# Fitting a minibinder to a ubiquinone biosynthesis O-methyltransferase

An alanine on a strand of this bacterial ubiquinone biosynthesis O-methyltransferase leaves its backbone open to hydrogen bonding, a polar foothold beside a largely hydrophobic surface. The starting design, a 78-residue minibinder, lays its second helix across that surface, flanked by its first and third.

Target sequence: MLDFGCGTGLLSFSLRPLVGSLVGLDTSAGMLAEFEAKLAASGFDGMRTVCGGFDSAALEPGFDLIVSSMALHHVEDTAALLAGFYRLLKPGGRIALADLDLDGGRFHEDATGVFHNGFERKALAQLITTAGFAAVEVVTATQLRKPVQGEPRDFSVFLACGRKPL

Starting binder: DEIEELERLIRQLYRRFIFFADNDDEDDEEIFQLLIILNIVRVFYANDEDIKELLEEADKLQKIIEEIIRRRRRRRRR

All structures and outcomes here are computed predictions, plausible but untested by experiment. Each variant is compared with the parent, the best design up to that point.

## L6V

Binder Leu6, in helix 1, rests against target Leu18. Valine is predicted to boost binding, and this variant becomes the parent. Val6 hardly reaches Leu18, but binder Glu5 now does, and binder Ile40 meets target Val67. The smaller side chain may let the helices settle differently.

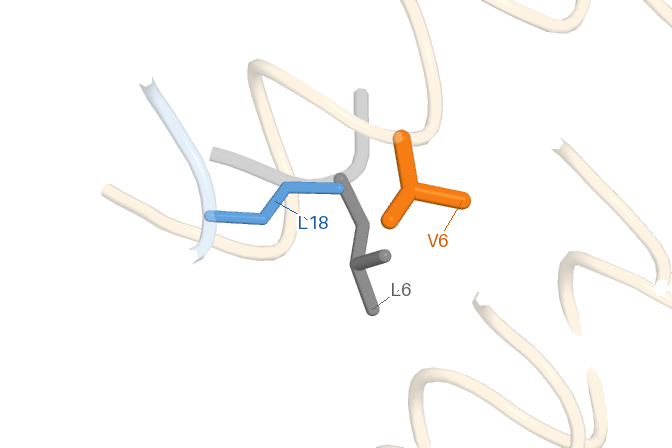
L6V beside target Leu18, with the old side chain gray, the new one orange and target residues blue. These views use one predicted model apiece and draw its polar contacts as dashes; the discussion ignores those that don't recur across predictions.

## N39F

In helix 2, binder Asn39 hydrogen-bonds to the backbone of that exposed alanine, target Ala141. With phenylalanine, the design is far inferior by the score and cannot be placed reliably. The ring cannot replace the amide's bond and probably crowds the strand.

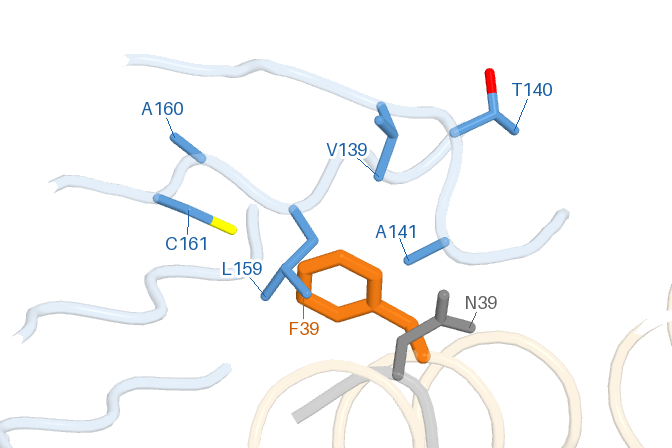
N39F laid onto the parent's pose, near target Thr140, Ala141 and Leu159.

## F32T + I36Y

Binder Phe32 and Ile36, in helix 2, contact target Leu144 and Thr142, respectively. The pair of substitutions is predicted to diminish binding sharply, and no dependable pose emerges. Lost hydrophobic surface at 32, excess bulk at 36, or both could be responsible.

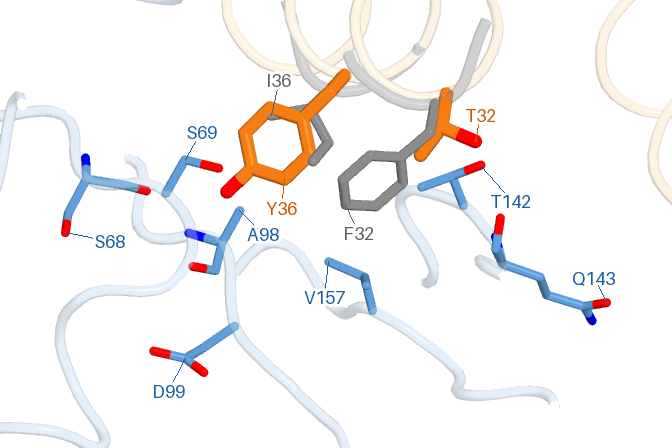
F32T + I36Y laid onto the parent's pose, near target Ser69, Ala98, Thr142 and Val157.

## E2D + Y45R

Binder Glu2 grazes target Leu18, while binder Tyr45 lies against that leucine and hydrogen-bonds to its backbone. The variant is inferior by the score, and its placement is uncertain. Arginine may be a poor substitute for a ring beside leucine.

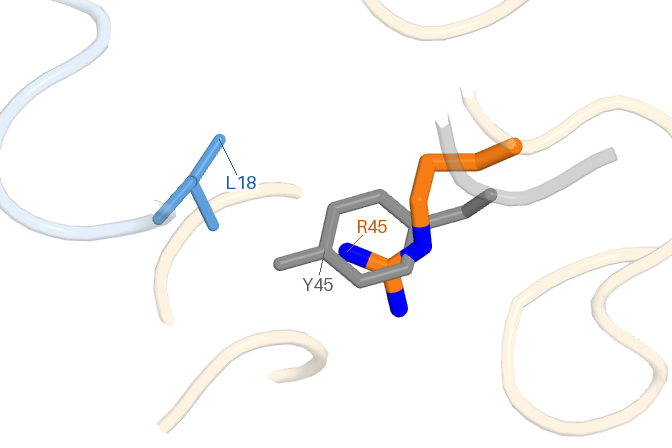
Y45R laid onto the parent's pose, beside target Leu18.

## L35M + Q62F

Binder Leu35 touches target Thr142, and Gln62, in binder helix 3, bonds to the backbone of target Ala141. Predicted binding is essentially unchanged. Met35 keeps its contact, Phe62 finds no lasting partner, and the binder shifts. A hydrogen bond from binder Arg16 to target Ser14 may compensate.

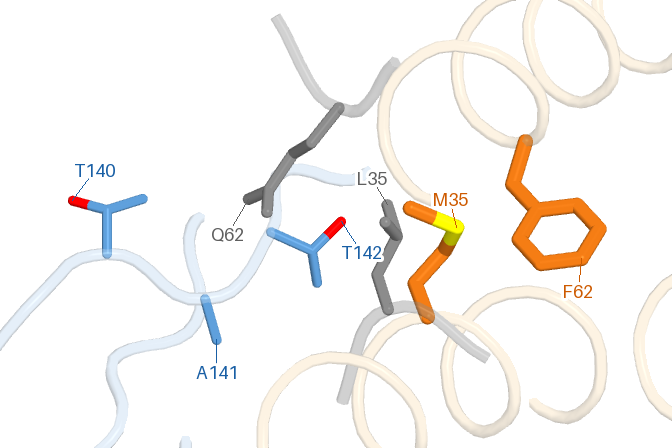
L35M + Q62F near target Thr140, Ala141 and Thr142.

## E5R + F44L

Binder Glu5 sits against target Pro17 and Leu18, and binder Phe44 against target Val19 and Leu65. By the score, this variant is level with the parent. Arg5 makes only faint contact, while Leu44 retains Leu65 and bonds through its backbone to target Arg94. Position 44 apparently needs no ring.

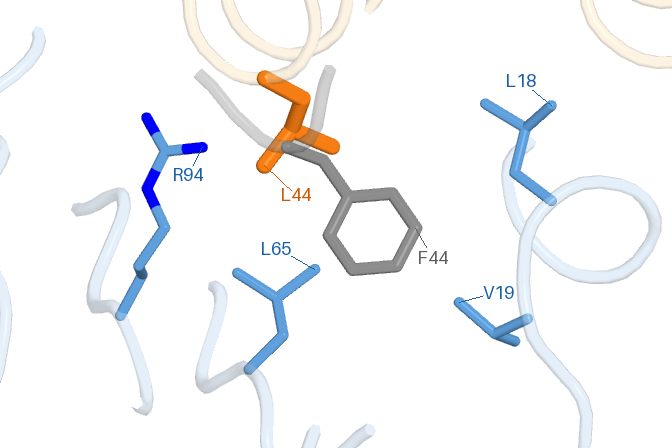
F44L among target Leu18, Val19, Leu65 and Arg94.

## V41I + Q62R

Binder Val41 skims target Leu15 and Leu18; binder Gln62 bonds to target Ala141. These substitutions make little difference to predicted binding. Ile41 now leans on Leu18, while Arg62 holds nothing steadily, again suggesting that the glutamine's bond is expendable.

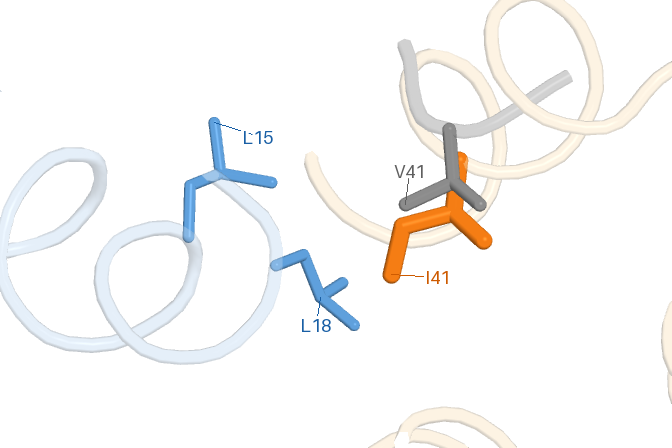
V41I beside target Leu15 and Leu18.

## F44I + R73Y

Binder Phe44 contacts target Val19 and Leu65. In helix 3, binder Arg73 forms a salt bridge with target Asp154 but sits near the like-charged target Arg145. The substitutions are predicted to boost binding greatly, and both carry forward.

Ile44 keeps Leu65 and adds a backbone bond to target Arg94. Tyr73 lies against target Arg145 and Pro147, with its backbone bonded to the arginine. As the binder shifts, its Glu29 pairs with target Lys146 and its Glu66 bonds to target Thr142. Trading charge repulsion for aromatic packing plausibly helps, though neither substitution is tested alone.

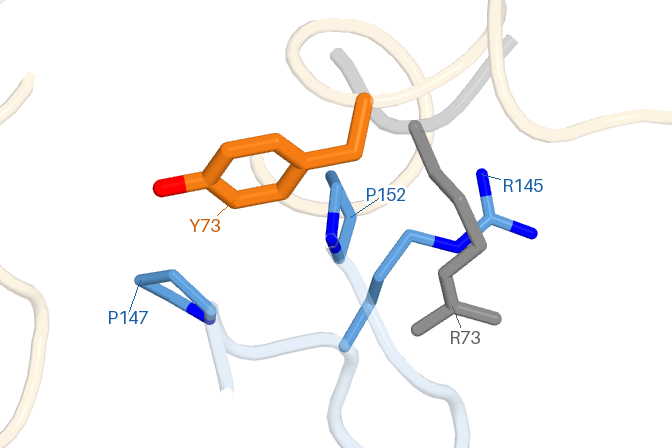
R73Y near target Arg145, Pro147 and Pro152, with the old binder laid onto the new pose.

## E2W + L35R

Binder Glu2 now rests on target Leu18, and binder Leu35 on target Thr142. This variant proves far inferior by the score. Trp2 scarcely meets Leu18, Arg35 still touches Thr142, and binder Val41 and Val43 lose hydrophobic contacts. Arginine might also be unwelcome near target Arg145 and Lys146, but the cause is unclear.

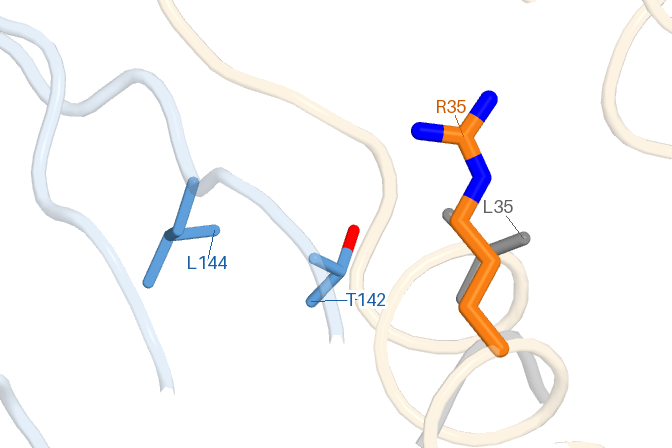
L35R beside target Thr142 and Leu144.

## Q33F + Q62V

Binder Gln33 lies against target Leu10, while binder Gln62 bonds to target Ala141. Replacing both is predicted to diminish binding substantially. Phe33 contacts target Leu10 and Leu11, Val62 disengages, and the binder moves, breaking its Glu66 bond to target Thr142. Since other replacements at 62 are tolerated, the ring is a suspect, although valine also suits helices poorly.

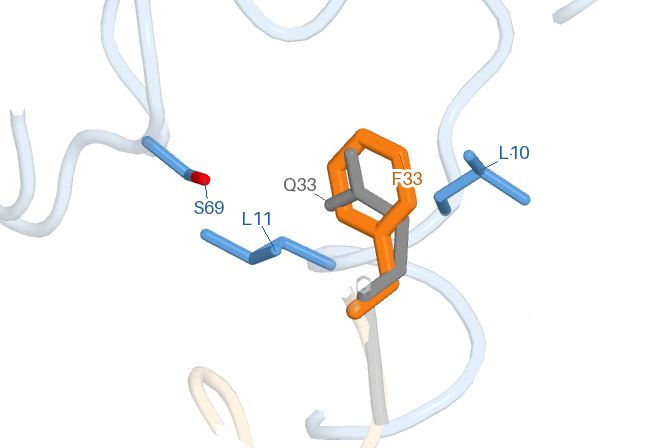
Q33F near target Leu10, Leu11 and Ser69.

## Q62M + Y73M

Binder Gln62 bonds to target Ala141, and binder Tyr73 covers target Arg145 and Pro147. The double methionine variant is inferior by the score. Neither new residue keeps a stable contact, and binder Glu66 loses its hydrogen bonds, suggesting that helix 3 loosens its hold.

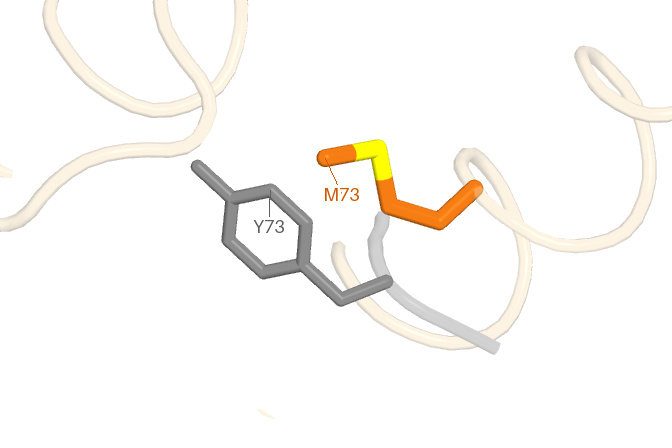
Y73M, with the old binder laid onto the new pose and no target residue close enough to draw.

## E66D

Binder Glu66 hydrogen-bonds to target Thr142 and the backbone of target Gln143. Shortening it to aspartate is predicted to diminish binding. Asp66 merely brushes Gln143, and binder Tyr73 leaves target Pro147. Because the charge is unchanged, reach seems to be what matters.

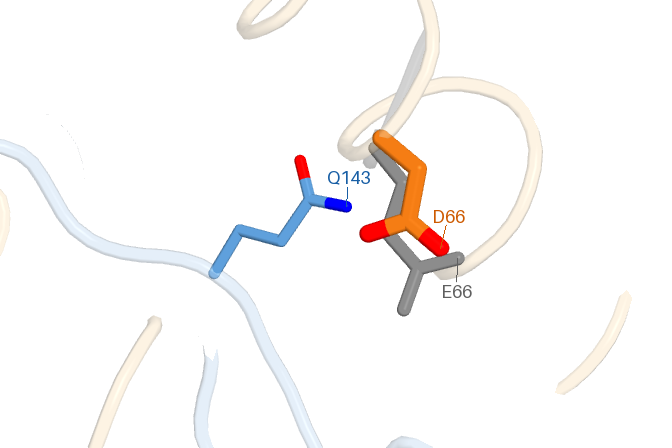
E66D beside target Gln143, with the old binder laid onto the new pose.

## R76Y

Near the end of helix 3, binder Arg76 forms a salt bridge with target Glu151. Tyrosine leaves predicted binding about where it was. Tyr76 has no consistent partner, so the bridge probably contributes little, as is common for exposed charge pairs.

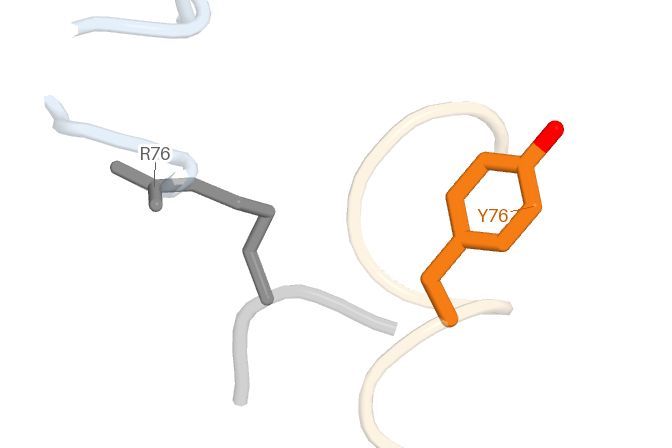
R76Y, with the old binder laid onto the new pose and no target residue within drawing range.

## I37A + I44L

In helix 2, binder Ile37 contacts target Leu11 and Ser14, while binder Ile44 engages target Leu65 and Arg94. The variant is superior by the score and becomes the parent. Ala37 meets target Leu15, Leu44 preserves the isoleucine's contacts, and binder Glu29 and Glu30 reach target Leu10, although the bridge to target Lys146 disappears. Alanine may allow a closer fit, and both new residues favor helices more than isoleucine does.

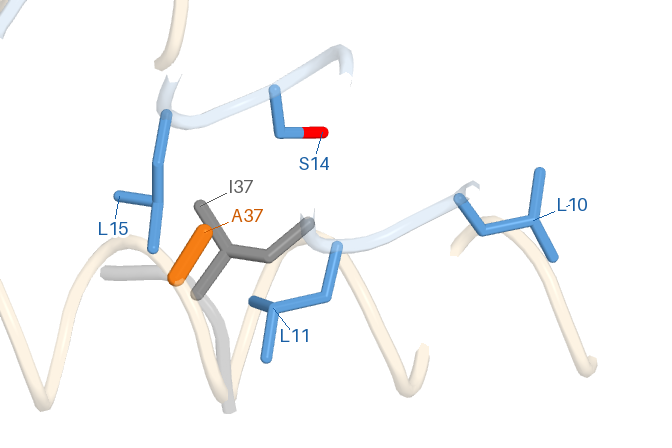
I37A among target Leu10, Leu11, Ser14 and Leu15.

## I40A + Y45F

Binder Ile40 nestles among target Leu11, Leu15, Val67, Ala96 and Leu159; binder Tyr45 now only grazes target Leu18. Together, the substitutions are predicted to diminish binding greatly. Ala40 retains only Leu15, Phe45 rests on Leu18, and binder Asn39 lets go of target Ala141. An underfilled hydrophobic pocket is the likeliest explanation.

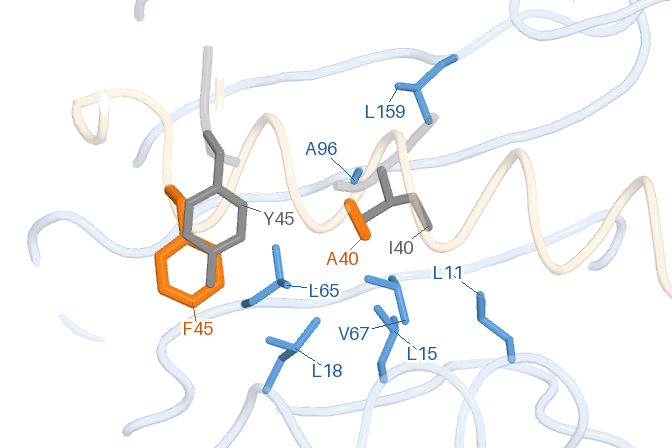
I40A + Y45F near target Leu11, Leu15, Leu18, Val67 and Leu159.

## L34Q + L44Y

Binder Leu34 lightly touches target Ser14, and binder Leu44 engages target Leu65 and Arg94. The result is inferior by the score. Gln34 remains marginal, while Tyr44 keeps the leucine's contacts and adds packing against Arg94. The contacts offer no clear explanation.

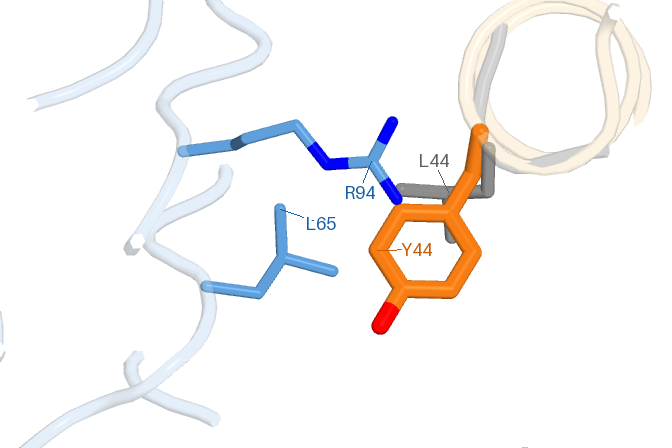
L44Y beside target Leu65 and Arg94.

## I36L + I40L

Binder Ile36 sits on target Ala98, next to the pocket holding binder Ile40. With leucine at both positions, the variant is far inferior by the score. Leu36 makes only glancing contacts, and Leu40 stays in the pocket but loses target Leu15. These amino acids are isomers, so the fit probably depends on where the side chain branches.

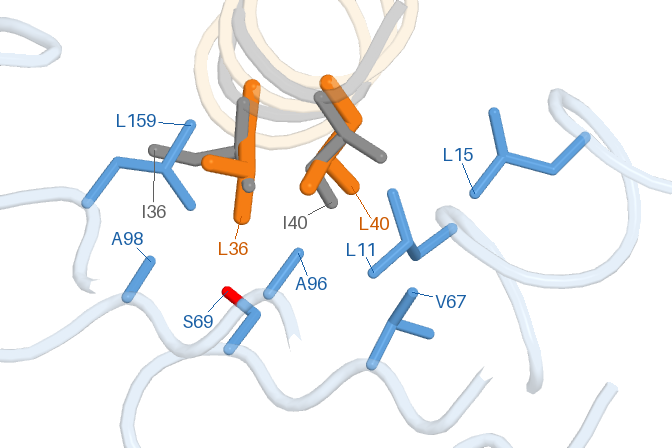
I36L + I40L among target Leu11, Leu15, Val67, Ala98 and Leu159.

## L6V + I37A + F44L + R73Y

The best design carries these substitutions. It is far superior to the start by the score, and its interface is predicted with confidence.

Final binder: DEIEEVERLIRQLYRRFIFFADNDDEDDEEIFQLLIALNIVRVLYANDEDIKELLEEADKLQKIIEEIIRRRYRRRRR

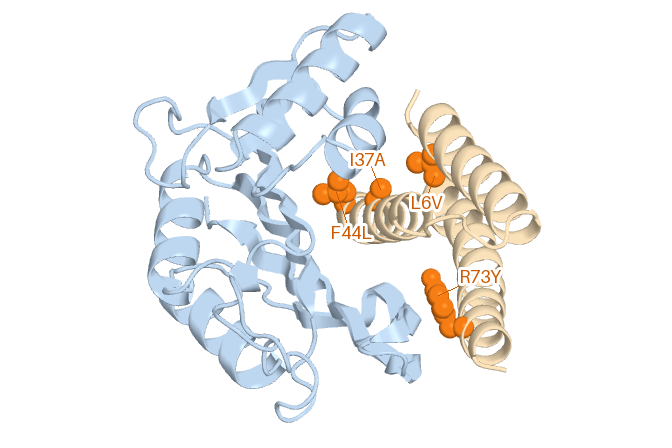
The final complex, with the target pale blue, the binder pale orange and side chains that differ from the start as orange spheres.

## What this target wants from a binder

The predictions favor a closely fitted, hydrophobic helix 2. Binder Ile40 fills the pocket around target Leu15 and Val67, binder Ile36 covers target Ala98, and binder Phe32 spreads over target Met70, Leu144 and Val157. Small side chains suit binder positions 6 and 37, and an aliphatic one suits 44, though much of this evidence comes from paired substitutions.

Along the target strand, they favor polar groups with enough reach: binder Asn39 for the backbone of target Ala141, and binder Glu66 for target Thr142 and Gln143. Tyrosine at binder position 73 appears to suit target Arg145 and Pro147, while binder positions 62 and 76 look more forgiving.

The predictions argue against rings at binder position 39 and probably 33 and 36, a shorter acid at 66, and shrinking or reshaping the central isoleucines.